Designing a minibinder for a HigA antitoxin

The target is a HigA family addiction module antidote protein from Bacteroidota. Its site spans several helices and neighboring loops, mixing nonpolar side chains with charged ones.

Target sequence: MALFDPAHPGELIRETLEGLREETGQKLTIAEVAEGLGTTRKTLSAIINGKQSVSPEMAIRLGTAFPNTSAEFWLKAQENYDLARVRPKVDTSHIRVFWNPAGLNFKPV

Starting binder, 91 residues: SDYKIVISYIEQNKFKEAEEKFNEVINDLDELELLFLLSAGKEHLEERLAAAEELGLSPEDIEIANELLEKVEKAAEEFEEALDKEEAAQQ

Modelled complex:
Amino acid sequence: MALFDPAHPGELIRETLEGLREETGQKLTIAEVAEGLGTTRKTLSAIINGKQSVSPEMAIRLGTAFPNTSAEFWLKAQENYDLARVRPKVDTSHIRVFWNPAGLNFKPV
Amino acid sequence: SDYKIVISYIEQNKFKEAEEKFNEVINDLDELELLFLLSAGKEHLEERLAAAEELGLSPEDIEIANELLEKVEKAAEEFEEALDKEEAAQQ
């Protein structure tokens, strides 16, 4: 699917809900899922669309609702996505490196 | 699910087929499927268009993909407006 970027956490939520539908046959509505997560339809939609990040609180709720996942799983997914989006936009060519590369094998450079 | 066929066509750079399938299914999806189609469709179309040169997309492919993206974005705006109106009515 994505050639170079980690999946957005919202995409993972979509895949989780699709898997749940396939396994159980339940056709849950957005309202039912949002209520189950203790959030609103609009917040759930925003997260799925990538317009809102997964907070630590939401990560705990997702990990609880989907016990084959964890809060750590959702936060890691958000971290990977955020870094992939931001890393190419940050110019590091002028960032000072404070570590002196003298070598860890006790060799002077 | 039928909306996943649309996404599969986008992933294969078969944008005409994707648009035809999108038009076929868009009015028959339940609320969650519609959210998933619009979200995934926008993301995948934007990704393919951003990588158009790398993927070797023809000018015709790019034109069709942009047209489909406009349809998806418009549908997504209407979907969001419907959510806003439902929230206000429940006050």

The binder starts with helix 3 lying across the site and helices 1 and 4 adding contacts. All structures and binding effects here are computed, and only experiments could confirm them. Mutations are always in the binder, and each mutant is made from the running best and compared with it.

Neither Lys42 nor Ala51, both in helix 3, holds a steady contact with the target. What follows from mutating Lys42 to Arg and Ala51 to Tyr?

Prediction: The mutant is expected to be a stronger binder and becomes the running best. Arg42 hydrogen bonds to the backbone of target Asn49, while binder Ser39 loses its bond to that residue. Tyr51 grazes target Phe4 and Asp5. Either mutation could supply the gain.

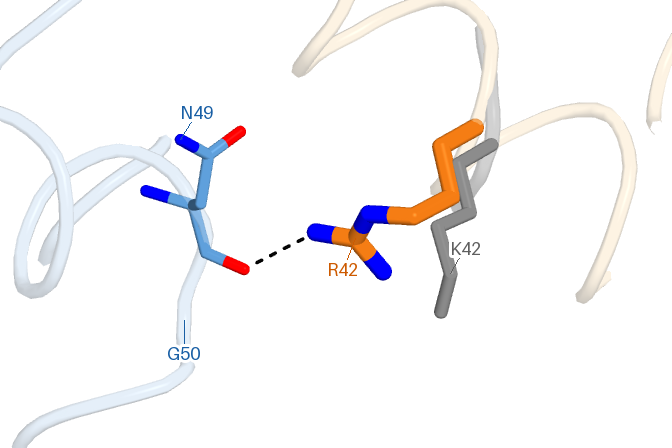
Lys42 to Arg near target Asn49 and Gly50, with the old side chain gray, the new one orange and target residues blue. The close-ups each come from a single predicted structure, whose polar contacts are dashed; some don't hold up in repeat predictions, and the text doesn't count them.

Phe36 in helix 3 rests against target Arg14, Leu17 and Glu18. How does Phe36 to Glu fare?

Prediction: Predicted affinity falls sharply, and the binder cannot be placed reliably. A carboxylate probably pays heavily for burial beside target Leu17 and the acidic Glu18.

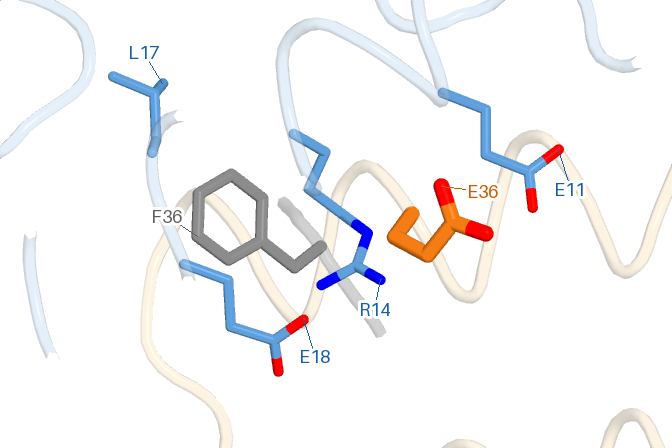
Phe36 to Glu, with target Glu11, Arg14, Leu17 and Glu18.

Binder Ala40, a turn beyond Phe36, also touches target Arg14. What about Phe36 to Met together with Ala40 to Glu?

Prediction: The pair comes out behind in the prediction. Both new residues touch target Arg14, but Met36 misses Leu17 and Glu18. This mutant alone cannot show which mutation is responsible.

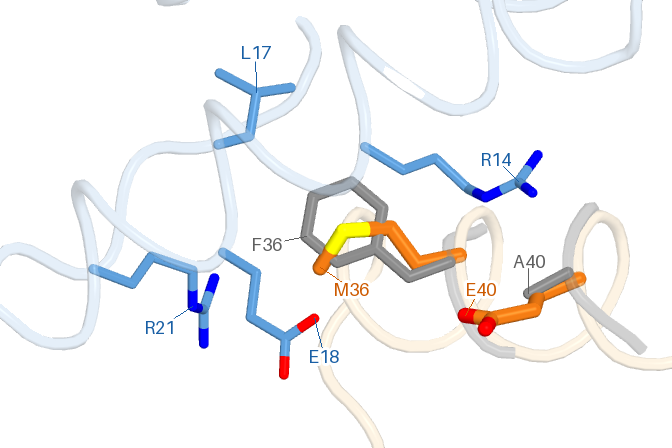
Phe36 to Met and Ala40 to Glu, with target Arg14, Leu17, Glu18 and Arg21.

His44 in helix 3 just brushes target Glu11. What does His44 to Arg do?

Prediction: Predicted affinity is about level, so histidine stays. Arg44 forms a salt bridge with target Glu11 but also approaches target Arg14, so attraction and repulsion may cancel.

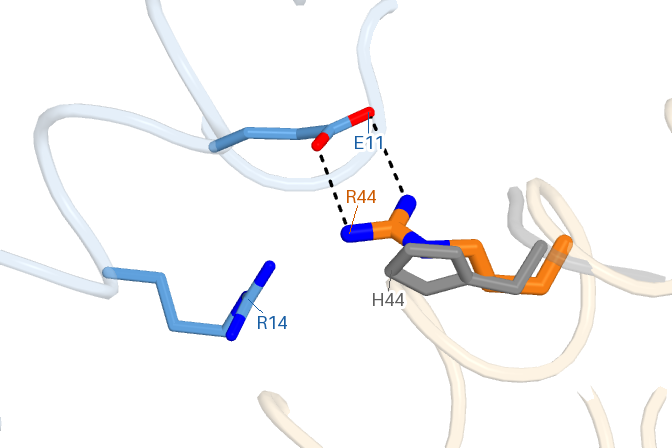
His44 to Arg, with target Glu11 and Arg14.

Asp30, in the loop before helix 3, forms a salt bridge with target Arg21. What is the effect of Asp30 to Pro?

Prediction: A weaker binder is expected. Pro30 makes no lasting contact, and the lost charge pair is the likely cost.

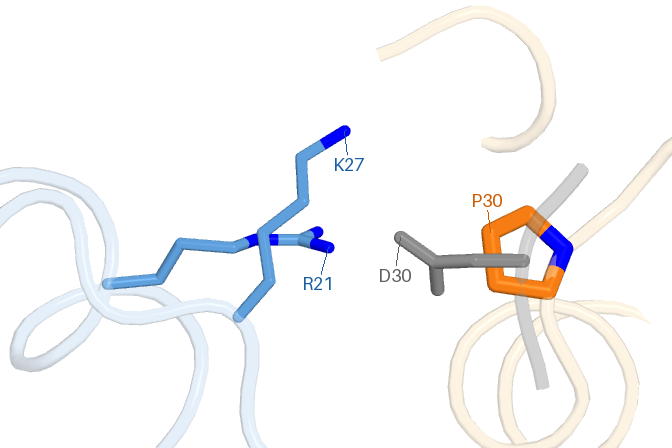
Asp30 to Pro, with target Arg21 and Lys27.

Lys4 in helix 1 lies against target Glu18 and pairs with Glu22. How does Lys4 to Tyr compare?

Prediction: Predicted affinity falls. Tyr4 has no steady hold on the target. Its bulky ring may suit this position poorly, though the contacts do not settle the cause.

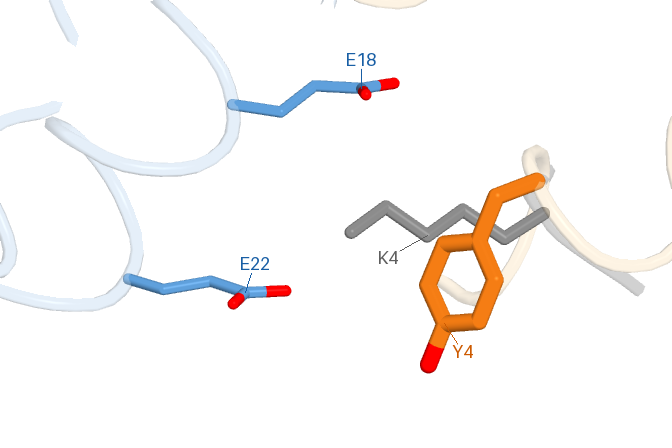
Lys4 to Tyr, with target Glu18 and Glu22.

Leu35 in helix 3 nestles among target Ile30, Ser45 and Ile48, while Glu87 in helix 4 touches target Lys42. What happens with Leu35 to Glu plus Glu87 to Leu?

Prediction: This mutant is expected to bind more weakly. Glu35 still touches target Ile30 and hydrogen bonds to Ser45 and Asn49, but leaves Ile48. Leu87 finds no steady partner. The new bonds may not repay the burial of a charge, although either mutation could be at fault.

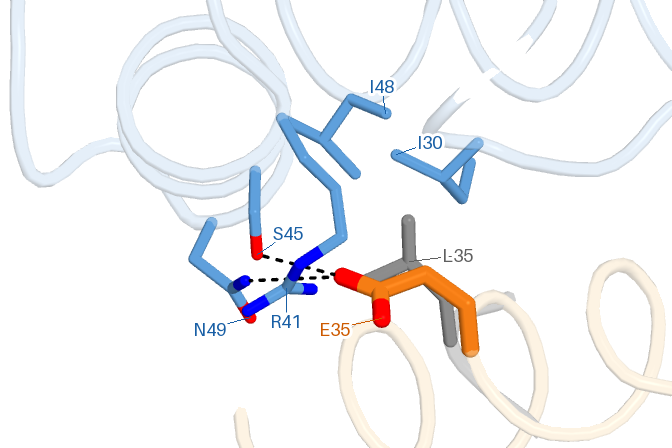
Leu35 to Glu, with target Ile30, Arg41, Ser45, Ile48 and Asn49.

Glu33 in helix 3 lies along target Arg21 in a salt bridge, and binder Phe36 covers target Arg14, Leu17 and Glu18. What comes of Glu33 to Met with Phe36 to Arg?

Prediction: The mutant comes out far behind in the prediction, with no trustworthy bound arrangement. Removing a salt bridge and setting a positive charge beside target Arg14 could both contribute.

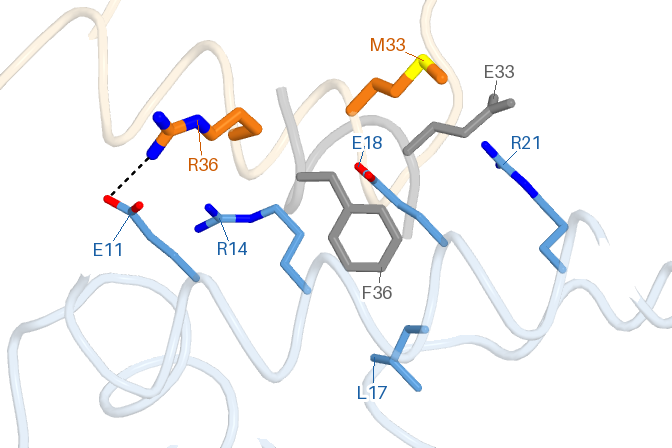
Glu33 to Met and Phe36 to Arg, with target Arg14, Leu17, Glu18 and Arg21.

Glu47 in helix 3 has no consistent target contact. Does Glu47 to Ile matter?

Prediction: Predicted affinity falls. Ile47 has no consistent contact either, so the interface offers no explanation.

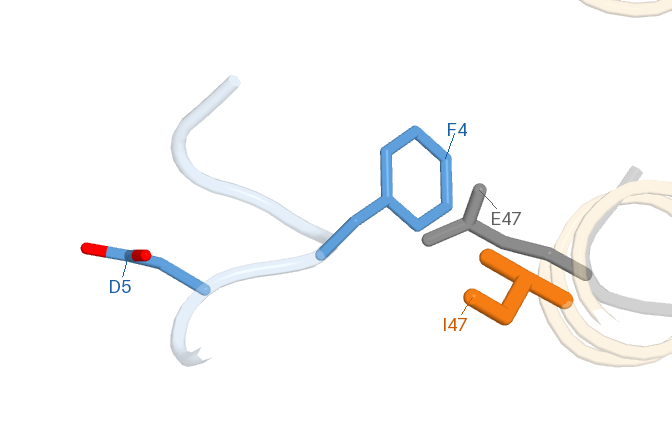
Glu47 to Ile, with target Phe4 and Asp5.

Back in the binder's loop, Asp30 still pairs with target Arg21. How does Asp30 to Ser turn out?

Prediction: It is expected to be a weaker binder. Ser30 scarcely reaches Arg21. Since serine and proline both lose ground, the missing negative charge is a likelier cause than proline's rigidity alone.

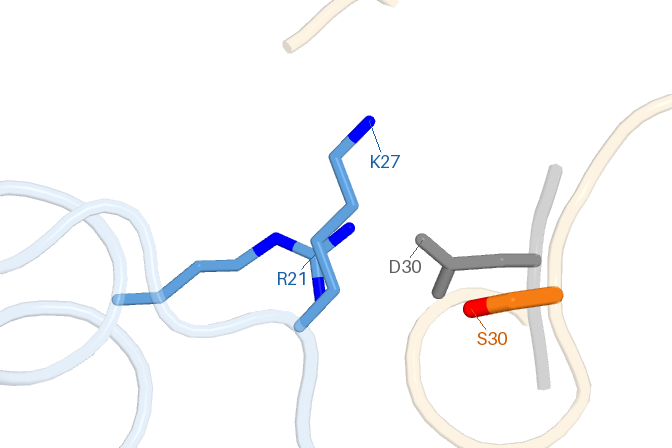
Asp30 to Ser, with target Arg21 and Lys27.

Binder Leu35 sits against target Ile30, Ser45 and Ile48. What does Leu35 to Phe bring?

Prediction: Predicted affinity rises, and Phe35 joins the running best. The ring keeps those neighbors and also reaches target Asn49, to which binder Ser39 bonds again. Binder Glu80 trades a hydrogen bond with target Ser45 for a salt bridge with Arg41. The larger nonpolar side chain probably fills this patch more fully.

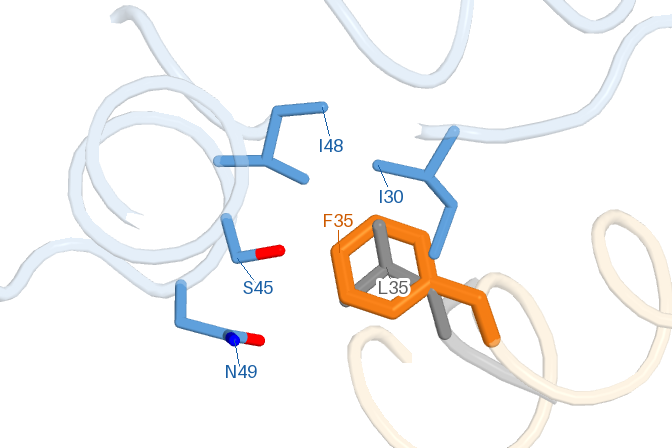
Leu35 to Phe, with target Ile30, Ser45, Ile48 and Asn49.

Binder Lys4 retains its salt bridge with target Glu22. What follows the charge reversal Lys4 to Glu?

Prediction: Predicted affinity hardly moves, and lysine stays. Glu4 loses the bridge and sits near the like charge of target Glu18. The bridge therefore seems dispensable, and its loss is unlikely to explain the tyrosine result.

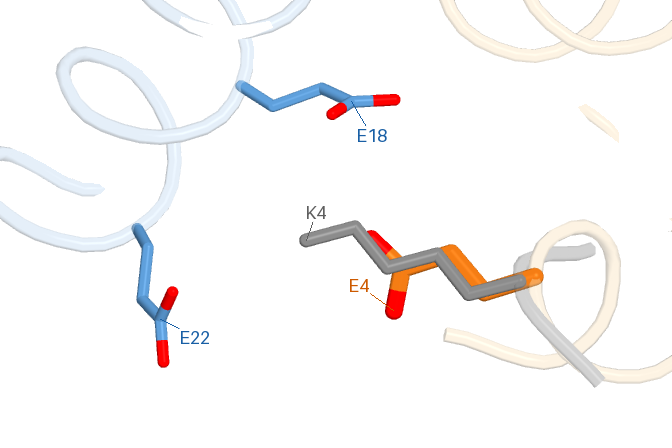
Lys4 to Glu, with target Glu18 and Glu22.

Leu55, at the far end of helix 3, now touches target Leu3. How does Leu55 to Val fare?

Prediction: The two come out about even in the prediction, and leucine is kept. Val55 touches target Phe4 instead, apparently exchanging one nonpolar contact for a similar one.

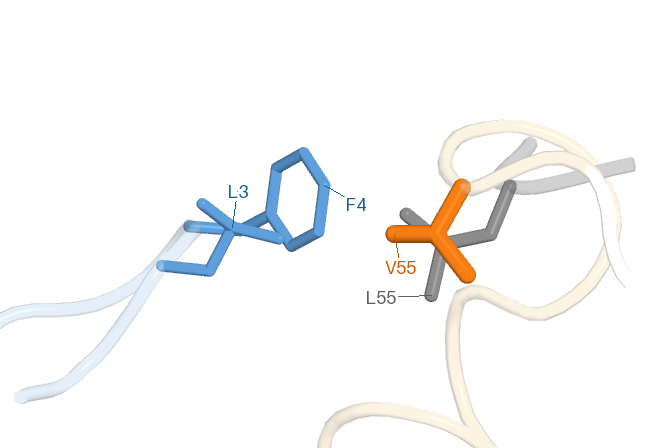
Leu55 to Val, with target Leu3 and Phe4.

Asp84 in helix 4 forms salt bridges with target Arg41 and Lys42. What does Asp84 to Ala do?

Prediction: Expected binding is much the same, so aspartate remains. Ala84 only skims target Arg41. These bridges may be worth little because water competes for the charges.

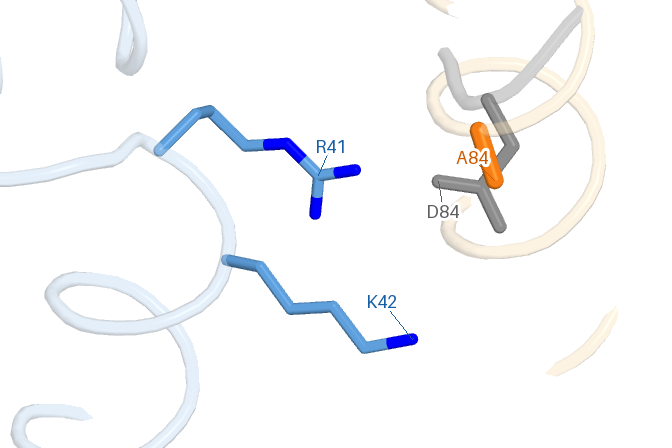
Asp84 to Ala, with target Arg41 and Lys42.

Binder Phe36 still spans target Arg14, Leu17 and Glu18. What is the outcome of Phe36 to Leu?

Prediction: The mutant comes out ahead in the prediction and becomes the running best. Leu36 touches only target Arg14, but binder Ser39 now hydrogen bonds to that arginine, and binder Glu43 to target His8. A smaller nonpolar side chain may let helix 3 settle more favorably.

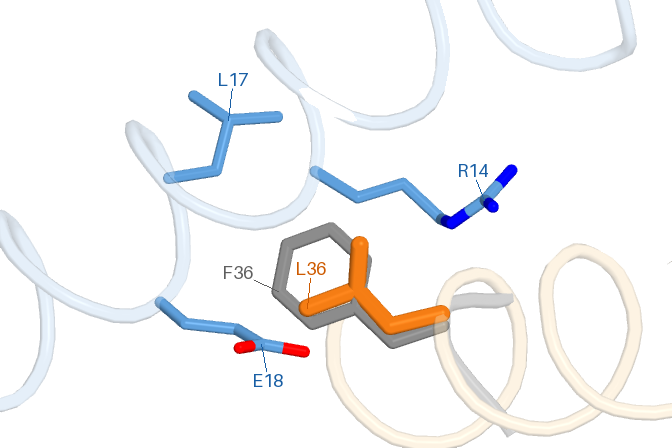
Phe36 to Leu, with target Arg14, Leu17 and Glu18.

In helix 3, Glu43 bonds to target His8 and pairs with Arg14 despite nearby Glu11, while binder Glu47 now touches target Phe4. What about Glu43 to Arg with Glu47 to Asp?

Prediction: Predicted affinity falls. Arg43 pairs with target Glu11 and touches Phe4, giving up His8 and Arg14. Asp47 touches target Leu3 and Phe4, but binder Arg48, Tyr51 and Glu54 lose contacts there. The losses probably outweigh the gains, though neither mutation can be singled out.

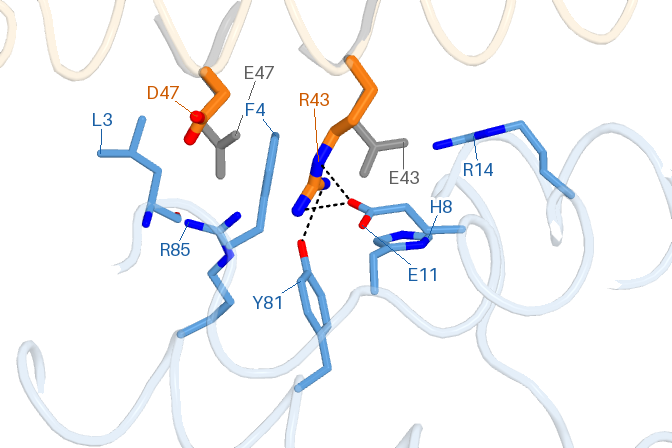
Glu43 to Arg and Glu47 to Asp, with target Leu3, Phe4, His8, Glu11 and Arg14.

Glu86 in helix 4 initially paired with target Arg41 but now lacks a steady partner. How does Glu86 to Lys compare?

Prediction: Predicted affinity is essentially unchanged, and glutamate stays. Lys86 also finds no partner, which probably explains the tolerance.

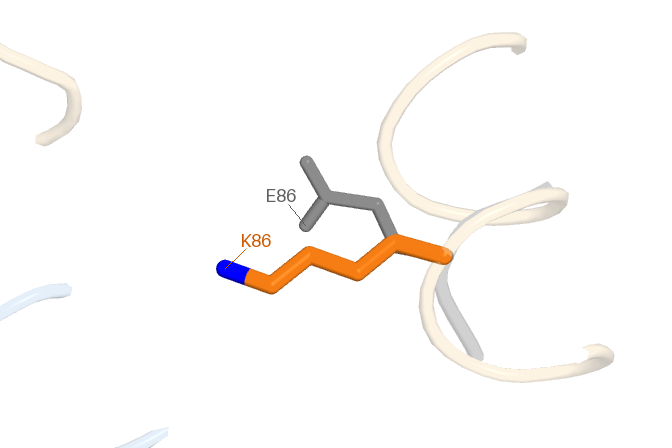
Glu86 to Lys, with no target residue near enough to draw.

Binder Leu36 leans on target Arg14. What happens with Leu36 to His?

Prediction: A weaker binder is expected, even though His36 reaches target Arg14, Leu17 and Glu18. Phenylalanine had the same neighbors and also trails leucine, so a ring may fit less well here, and burying a polar one may carry its own cost.

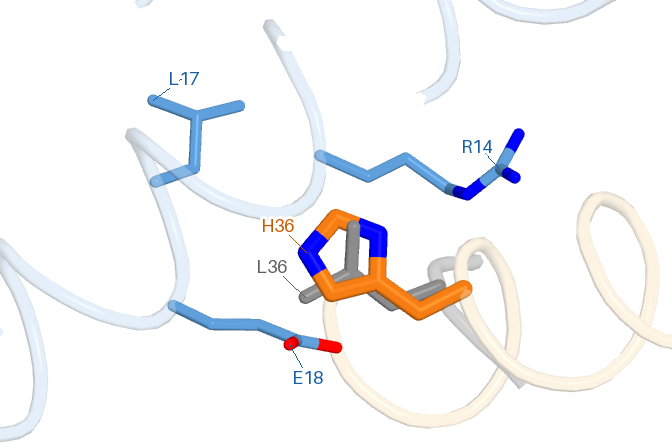
Leu36 to His, with target Arg14, Leu17 and Glu18.

With Leu36 against target Arg14 and binder Glu86 unpartnered, what results from Leu36 to Met plus Glu86 to Lys?

Prediction: It is roughly a tie in the prediction, and the running best stands. Met36 touches target Arg14 and Leu17, while Lys86 remains unengaged. Because Lys86 alone changes little, methionine appears to substitute well for leucine. That points to Glu40 as the liability in the earlier Met36 mutant, although the surrounding sequence differs.

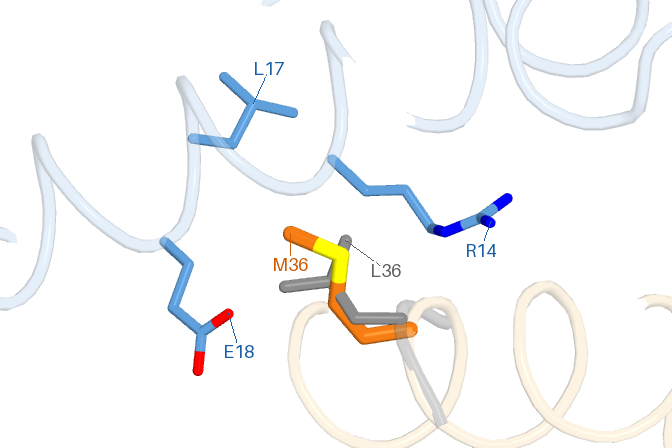
Leu36 to Met, with target Arg14, Leu17 and Glu18.

The overall best design carries Leu35 to Phe, Phe36 to Leu, Lys42 to Arg and Ala51 to Tyr. It is expected to be a far stronger binder than the start, and its interface is modelled with confidence.

Final sequence: SDYKIVISYIEQNKFKEAEEKFNEVINDLDELELFLLLSAGREHLEERLAYAEELGLSPEDIEIANELLEKVEKAAEEFEEALDKEEAAQQ

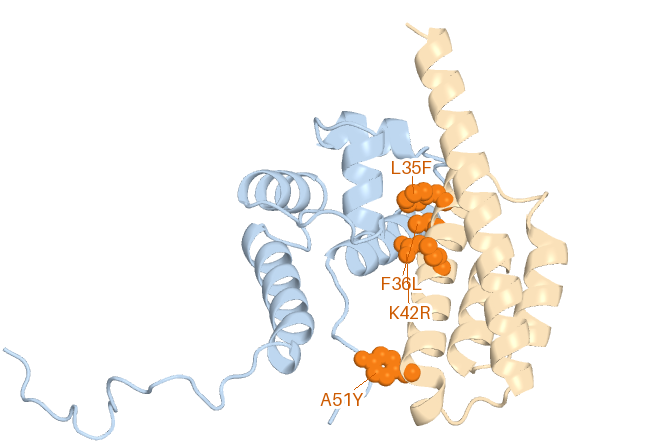
The final complex, with the target pale blue, the binder pale orange and side chains that differ from the start as orange spheres.

The predictions favor an interface carried by binder helix 3. They prefer a large nonpolar side chain, phenylalanine, at position 35 against target Ile30 and Ile48, and leucine or methionine at 36 against target Arg14. Around these they favor binder Asp30 paired with target Arg21. The best design also has Ser39 bonding to target Arg14 and Asn49, and Glu43 engaging target His8 and Arg14. Arg42 and Tyr51, favored as a pair, reach the backbone of target Asn49 and the target's Leu3 and Phe4, respectively.

The predictions argue against charges or rings at binder position 36, removing the acid at 30, tyrosine at 4 and isoleucine at 47. Glutamate at 35 or 40 and arginine at 43 are also suspect, though each appears only alongside another mutation. The charges at 4, 84 and 86 seem to matter little, so close fit at 35 and 36 looks more valuable than salt bridges from the flanking helices.